# Fitting an antibody Fv to the strands and loops of a DUF4115 domain

The site considered here, on a DUF4115 domain-containing protein from a Planctomycetota bacterium, poses a problem of mixed chemistry. Its strands and loops present glycines, prolines and threonines alongside a phenylalanine and scattered positive charges, so a binder must cover nonpolar surface without stranding polar groups. All structures and binding outcomes below are computed from models, not measured.

Target sequence: MTPSLDPPIRAPSTVMEGGTLVVETAAGVKEVTIAIPGGGTRRVRVSNGRAEFLLPPGVRGGTPIFVGDGTKPVPFTTTVMVVGSP

Starting antibody Fv: VH: QVQLVQSGAEVKKPGASVKVSCKASGYISDDDFIVWVRQAPGQGLEWMGDLYLGSGLTFYSENFKGRVTMTRDTSTSTVYMELSSLRSEDTAVYYCARKEPIREELDHWGQGTLVTVSS VL: DIQMTQSPSSLSASVGDRVTITCQASQDIDDYLSWYQQKPGKAPKLLIYYADYLADGVPSRFSGSGSGQDYTLTISSLQPEDFATYYCLQSYDYPLTFGQGTKLEIK

In silico complex, binder last:
Amino acid sequence: MTPSLDPPIRAPSTVMEGGTLVVETAAGVKEVTIAIPGGGTRRVRVSNGRAEFLLPPGVRGGTPIFVGDGTKPVPFTTTVMVVGSP
Amino acid sequence: QVQLVQSGAEVKKPGASVKVSCKASGYISDDDFIVWVRQAPGQGLEWMGDLYLGSGLTFYSENFKGRVTMTRDTSTSTVYMELSSLRSEDTAVYYCARKEPIREELDHWGQGTLVTVSS
Amino acid sequence: DIQMTQSPSSLSASVGDRVTITCQASQDIDDYLSWYQQKPGKAPKLLIYYADYLADGVPSRFSGSGSGQDYTLTISSLQPEDFATYYCLQSYDYPLTFGQGTKLEIK
């Protein structure tokens, strides 16, 4: 019997500038990729079903952050929008 | 399938501006980027900047900062690149390409737009 | 900025030859390396992404390898249609930077 078809990653739809992005993962996901336009791409290790990523100071509201489950060549992806504080 | 169709060739004088269009068709996502790359005659490829299709957010190469502006028109699925204060060394073929946000490869390219700057 | 040093700048080879082209990054780029083929008067065409994944529709004689700072494109048995200029691109960090290109010519 295959396990349930849970998505391999879950992320919030938004994250505040300067905040910490928390990505929840299914069992077996060892790292996530976090792509930040203008800031490059990072691998973040999963620990206890979570990957935590503190946004760098230059990531402003309106920036999309793309989160992938690390599967190649076609990852499962979701988008997190950075929200600014006025 | 994704297709990127660019506007036609342009001849400009030094000091003028040029605006090249890139119309996307097919299954292009709001999460994709349009990237502009130029190639001077006999030279390699040079990244100019990215535009995020979802919001119009832009990132420009420092080599063009102040002279390049990229914009989008969501109603026509078209992205524009405008290069101002043209010089003879801006003579090049200008390409648009689709960049996938996670894999970051340029998997679909426009046909190129020749811009010739001559006095 | 990440500099991409591509070598050789030009290469002459015969149909059937094995050809290798290299790119060296000035820092680790974590396999965010893609290869493009460009024929005269045409737009570049994606061959390889993530250092070693073959793009759709690209013949299996093309392969990519490498990691860290050093990456290689291999053509296992050169065909007449493979004479072109080849470029690598790093997409690990901004600004995006291309190698200088390798012109592959028929001997």
């Amino acid at each position: 019997m295959t396990p349930s078809l849970d998505p391999p990653i879950r992320a919030p739809s938004t994250v505040m500038e300067g905040g910490t992005l928390v990505v929840e993962t299914a069992a077996g996901v060892k790292e996530v990729t976090i792509a930040i336009p203008g800031g490059g791409t990072r691998r973040v290790r999963v620990s206890n079903g979570r990957a935590e990523f503190l946004l760098p100071p230059g990531v402003r509201g309106g920036t999309p952050i793309f989160v992938g489950d690390g599967t190649k060549p076609v990852p499962f992806t979701t988008t997190v929008m950075v929200v600014g504080s006025p | 399938q994704v297709q990127l169709v660019q506007s036609g060739a342009e001849v400009k004088k030094p000091g003028a501006s040029v605006k090249v269009s890139c119309k996307a068709s097919g299954y292009i996502s709001d999460d994709d980027f349009i990237v502009w790359v130029r190639q001077a005659p006999g030279q390699g490829l040079e990244w100019m900047g990215d535009l995020y299709l979802g919001s119009g957010l832009t990132f420009y190469s420092e080599n063009f900062k102040g002279r390049v502006t990229m914009t989008r028109d969501t109603s026509t699925s078209t992205v524009y690149m405008e290069l101002s204060s043209l010089r003879s060394e801006d003579t090049a073929v200008y390409y648009c390409a689709r960049k996938e946000p996670i894999r970051e490869e340029l998997d679909h390219w426009g046909q190129g737009t020749l811009v010739t700057v001559s006095s | 900025d990440i500099q991409m040093t591509q070598s050789p700048s030009s290469l002459s080879a015969s149909v059937g030859d094995r050809v290798t082209i290299t790119c060296q990054a000035s820092q680790d780029i974590d396999d965010y390396l893609s290869w493009y083929q460009q024929k005269p008067g045409k737009a570049p065409k994606l061959l390889i992404y993530y250092a070693d994944y073959l793009a759709d529709g690209v013949p299996s004689r093309f392969s990519g390898s490498g990691s860290g700072q050093d990456y290689t494109l291999t053509i296992s048995s050169l065909q007449p249609e493979d004479f072109a200029t080849y470029y690598c691109l790093q997409s690990y960090d901004y600004p995006l930077t291309f190698g200088q290109g390798t012109k592959l010519e028929i001997k």

Numbering runs sequentially along each chain. Residues marked heavy or light belong to the binder, as do all mutations. Each round modifies the running best and is compared with it.

## The CDR2 loops and heavy CDR1

In round 1, if the binder is given light Tyr50Leu, it is predicted to bind the target about as well as before. The CDR2 tyrosine lies against target Lys72, whereas leucine only grazes Lys72 and Pro73. The ring's contact therefore seems dispensable, and the starting design remains the running best.

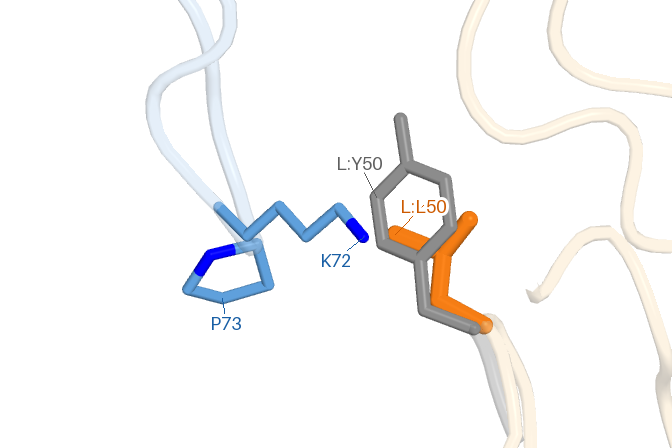
Light Tyr50Leu beside target Lys72 and Pro73, with the old side chain gray, the new one orange and target residues blue. Each close-up shows one of several predicted models, with close polar atoms joined by dashes; only those that persist from model to model count as bonds in the text.

For heavy Tyr52Lys, in round 2, the model expects binding to fall sharply. This CDR2 tyrosine rests on target Pro64 and Phe66, and with lysine no reliable complex emerges. A flexible, charged chain is presumably a poor cover for these nonpolar rings. Tyrosine stays.

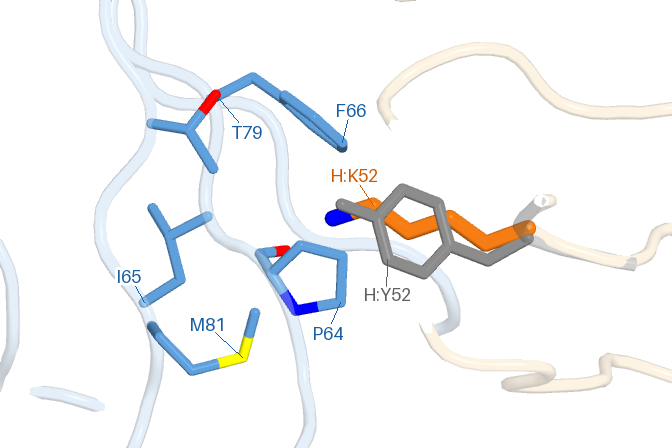
Heavy Tyr52Lys, laid onto the earlier pose, near target Pro64, Phe66 and Met81.

Should the binder carry heavy Leu57Ile, as in round 3, its predicted affinity will rise. Leucine only brushes target Gly62, Thr63 and Pro64, while isoleucine settles against Arg60, Gly62 and Thr63. Nearby, heavy Ser55 gains a hydrogen bond to the backbone of target Gly62, and the heavy Thr58 backbone bonds to target Arg60. Some packing elsewhere is lost, but branching closer to the main chain appears to seat CDR2 better. This variant becomes the running best.

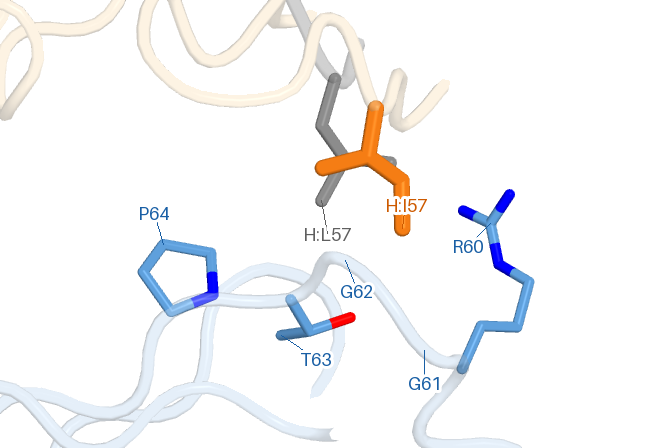
Heavy Leu57Ile with the target stretch from Arg60 to Pro64.

Upon heavy Asp31Glu, in round 4, the modelled complex forms about as readily. The longer CDR1 acid exchanges contact with target Phe66 for packing and a hydrogen bond at Thr79. The trade appears even, and aspartate is retained.

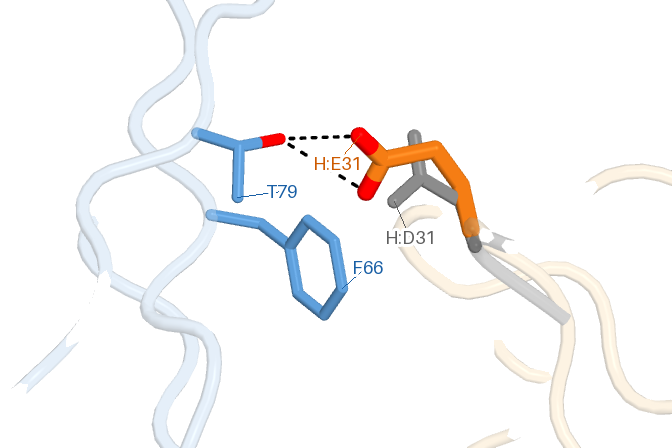
Heavy Asp31Glu beside target Phe66 and Thr79.

Round 5 modifies the binder through heavy Phe59Gly, and its predicted affinity falls steeply. The CDR2 phenylalanine covers target Pro37 and Gly38; without it, the model finds no dependable arrangement. Glycine probably leaves this surface bare and may also loosen the binder's backbone. The mutation is discarded.

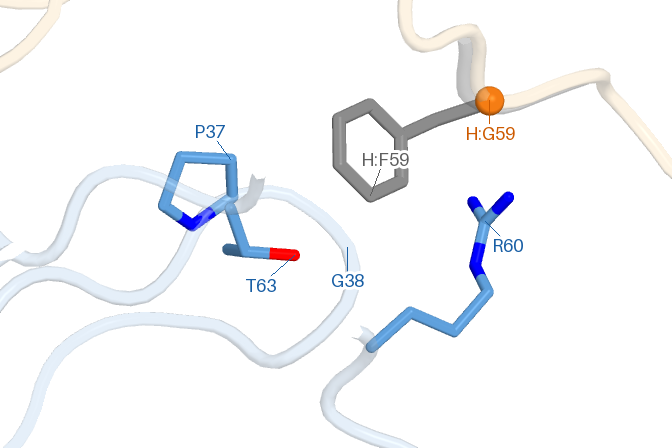
Heavy Phe59Gly, superimposed on the earlier pose, near target Pro37 and Gly38.

## Light CDR3 and the CDR1 loops

The computed effect of light Asp93Gln on binding, in round 6, is positive. Aspartate sits against target Gly40, while glutamine makes only glancing contact with Gly39 and Gly40. Its CDR3 neighbour, light Tyr94, now packs against target Gly39 and forms a backbone-to-backbone hydrogen bond with it, and light Tyr49 regains target Pro73. Removing a charge beside the glycines may let the main chains pair more closely. The mutation joins the running best.

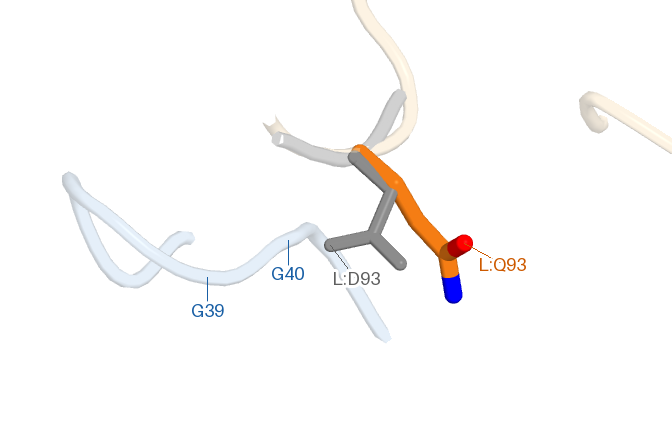
Light Asp93Gln beside target Gly39 and Gly40.

If the binder is given heavy Phe33Asp, in round 7, it is expected to bind far worse. The CDR1 phenylalanine bridges target Pro37 and Phe66, and the aspartate variant cannot be placed with confidence. Burying a small acid between nonpolar rings would plausibly cost both packing and hydration, and phenylalanine is kept.

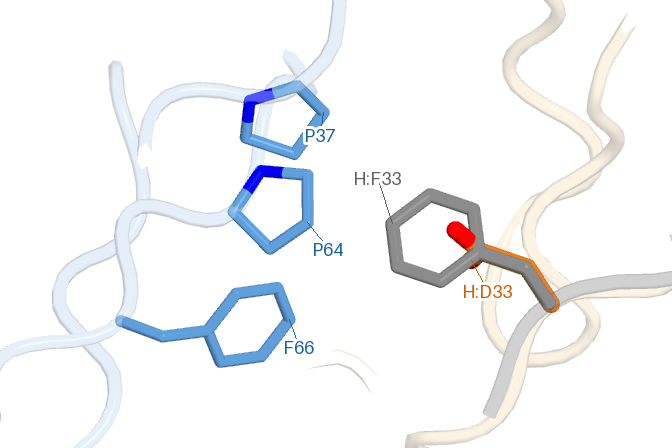
Heavy Phe33Asp, laid onto the earlier pose, near target Pro37, Pro64 and Phe66.

For light Tyr32Phe, in round 8, the model expects binding to fall. Either ring lies against target Thr41, and the only contact lost is a distant one, between heavy Ile57 and target Gly62. The hydroxyl may suit these polar surroundings, but the contacts do not establish why. Tyrosine remains.

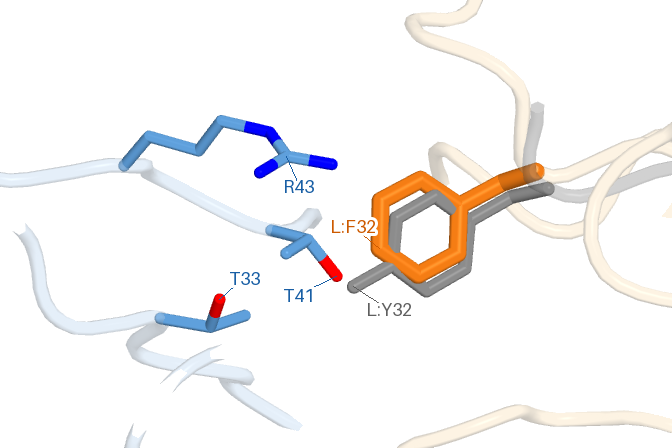
Light Tyr32Phe among target Thr33, Thr41 and Arg43.

Should the binder carry heavy Asp31Ser, as in round 9, its predicted affinity will hold steady. Here aspartate packs against target Phe66 and hydrogen bonds to Thr79, whereas serine merely skims Phe66. Together with the glutamate result, this suggests that neither the charge nor the bond is essential. The running best is unchanged.

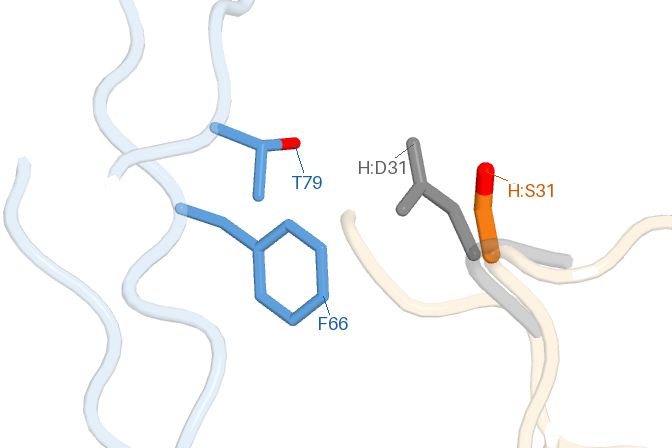
Heavy Asp31Ser beside target Phe66 and Thr79.

## Heavy CDR2 and the stretch around target Gly62

Upon heavy Ser55Phe together with heavy Ile57Ala, in round 10, the modelled complex forms much less readily. Phenylalanine reaches target Thr63, Pro64 and Thr79 through Met81, but gives up serine's hydrogen bond to Gly62. Alanine, replacing the well-seated isoleucine, scarcely reaches target Gly62 and Pro64. Farther away, light Tyr92 loses its backbone pairing with target Thr41. The new bulk may displace the binder, or the smaller residue may leave a gap; their effects cannot be separated, and neither is kept.

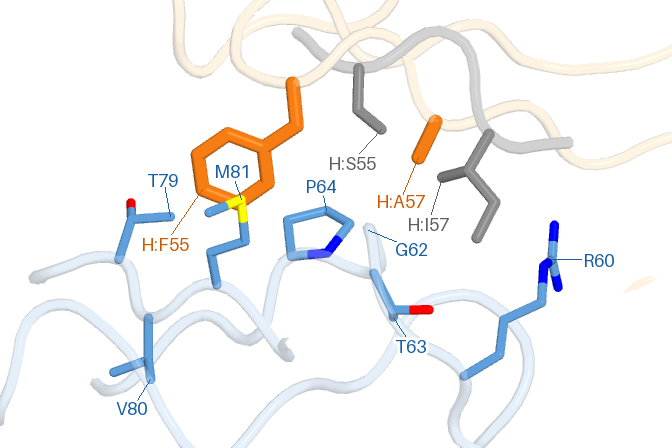
Heavy Ser55Phe and Ile57Ala with target Arg60, Gly62, Pro64 and Met81.

Round 11 modifies the binder through heavy Thr58Pro, and its predicted affinity holds steady. The hydrogen bond to target Arg60 comes from the binder's backbone and survives the substitution, which may explain the tolerance. Heavy Asp31 loses its bond to target Thr79 at no evident cost. Threonine is retained.

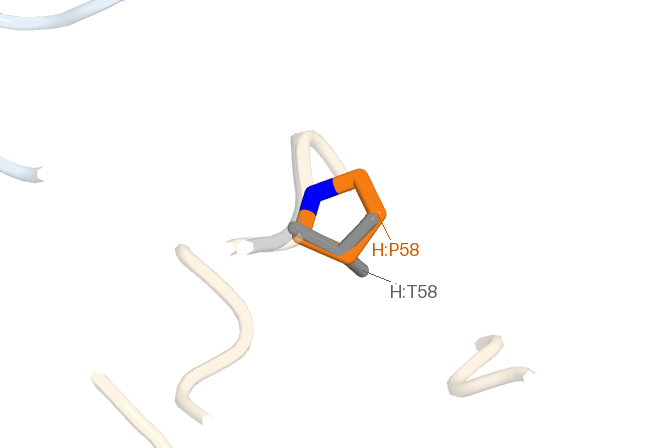
Heavy Thr58Pro, with no target residue close enough to be drawn.

## Heavy CDR3 and the interface tyrosines

The computed effect of heavy Lys99Arg with light Tyr32Phe, in round 12, is negative. Neither basic residue at the CDR3 position touches the target consistently, and the phenylalanine has a looser hold on target Thr41 than tyrosine. Packing on target Gly38, Lys72 and Pro73 diminishes, despite gains at Thr79 and Met81. Light Tyr32Phe is unfavorable alone, so arginine need not be responsible. Both are dropped.

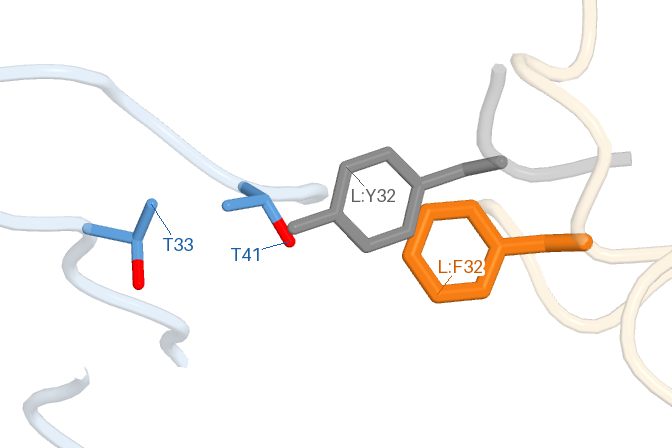
Light Tyr32Phe beside target Thr33 and Thr41.

If the binder is given heavy Ile102Met and light Asp52Lys, in round 13, it is predicted to bind better. Methionine preserves isoleucine's contacts with target Phe66, Pro75 and Thr77 and adds Val67, perhaps because its longer, flexible chain follows the surface more closely. Light position 52, in CDR2, has no persistent target contact before or after, although reversing its charge could act indirectly. Neither mutation is tested alone, and the pair enters the running best.

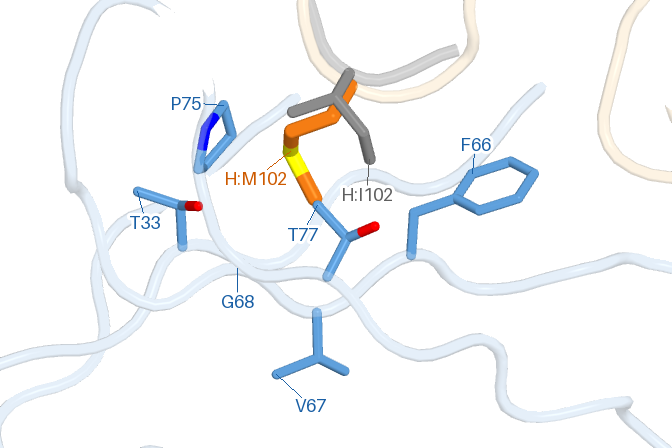
Heavy Ile102Met with target Phe66, Val67, Pro75 and Thr77.

For light Tyr32Phe on this new background, in round 14, the model again expects binding to fall. The ring now reaches target Thr33 and Arg43 as well as Thr41, and new hydrogen bonds form nearby. However, heavy Ser55 releases target Gly62, and heavy Asp31 loses its bond to target Thr79. Local gains may come at the expense of the heavy chain's fit, and tyrosine stays.

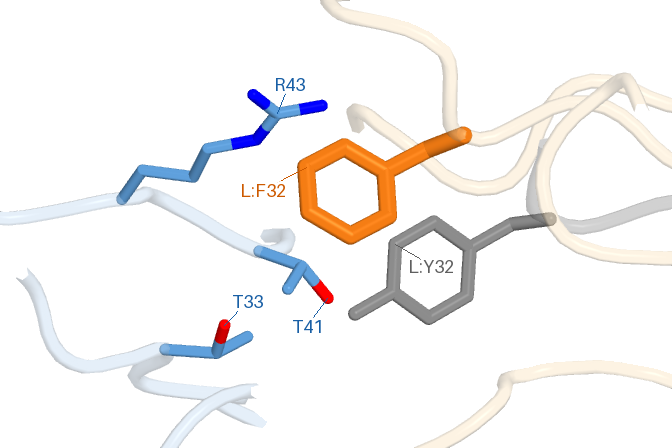
Light Tyr32Phe with target Thr33, Thr41 and Arg43.

Should the binder carry heavy Tyr52Phe, as in round 15, its predicted affinity will fall markedly. Phenylalanine still rests on target Pro64 and Phe66, so local packing does not explain the loss. Elsewhere, heavy Phe59 leaves target Gly38, and light Tyr92 loses its hydrogen bonds to target Thr41, although light Tyr32 gains one there. With the lysine result, this suggests that the position needs ring and hydroxyl together. The mutation is discarded.

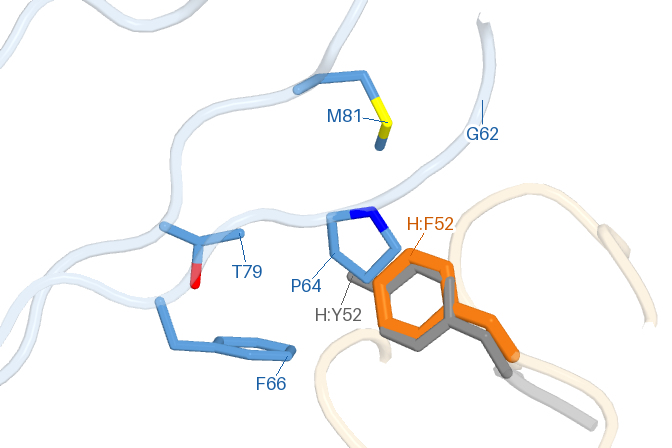
Heavy Tyr52Phe near target Gly62, Pro64 and Phe66.

Upon light Tyr49Ser, in round 16, the modelled complex forms about as readily. This framework tyrosine leans on target Pro73, which serine no longer reaches. Heavy CDR3 gains contacts with target Thr33 and Val74, possibly compensating, and the running best stands.

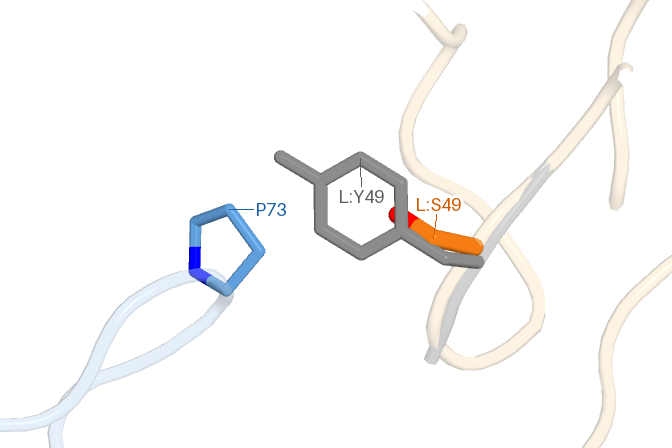
Light Tyr49Ser beside target Pro73.

## What the target asks of a binder

The best design overall comes from round 13 and carries heavy Leu57Ile and Ile102Met with light Asp93Gln and Asp52Lys. It is predicted to bind far better than the start, through a confidently modelled interface.

Final antibody Fv: VH: QVQLVQSGAEVKKPGASVKVSCKASGYISDDDFIVWVRQAPGQGLEWMGDLYLGSGITFYSENFKGRVTMTRDTSTSTVYMELSSLRSEDTAVYYCARKEPMREELDHWGQGTLVTVSS VL: DIQMTQSPSSLSASVGDRVTITCQASQDIDDYLSWYQQKPGKAPKLLIYYAKYLADGVPSRFSGSGSGQDYTLTISSLQPEDFATYYCLQSYQYPLTFGQGTKLEIK

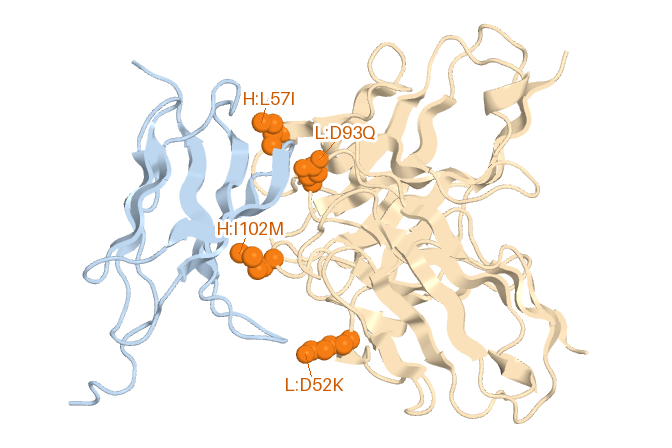
The final complex, with the target pale blue, the binder pale orange and side chains that differ from the start as orange spheres.

The predictions favor aromatic cover for target Pro37, Gly38, Pro64 and Phe66, supplied by heavy Phe33, Tyr52 and Phe59. They prefer isoleucine to leucine at heavy 57, where Ser55 and the backbone at 58 help hold target Arg60 and Gly62. Methionine at heavy 102 suits the surface around target Val67 and Pro75, though its benefit is seen only alongside light Lys52. On the light chain, they favor tyrosine at 32 and neutral glutamine at 93, flanked by Tyr92 and Tyr94 pairing with the backbone of target Thr41 and Gly39.

Heavy 31 and 58 and light 49 and 50 tolerate the substitutions tried. The changes to avoid, by these predictions, are charge at heavy 33 or 52, removal of the ring at heavy 59, loss of the hydroxyl at heavy 52 or light 32, and bulk at heavy 55 combined with a small residue at 57.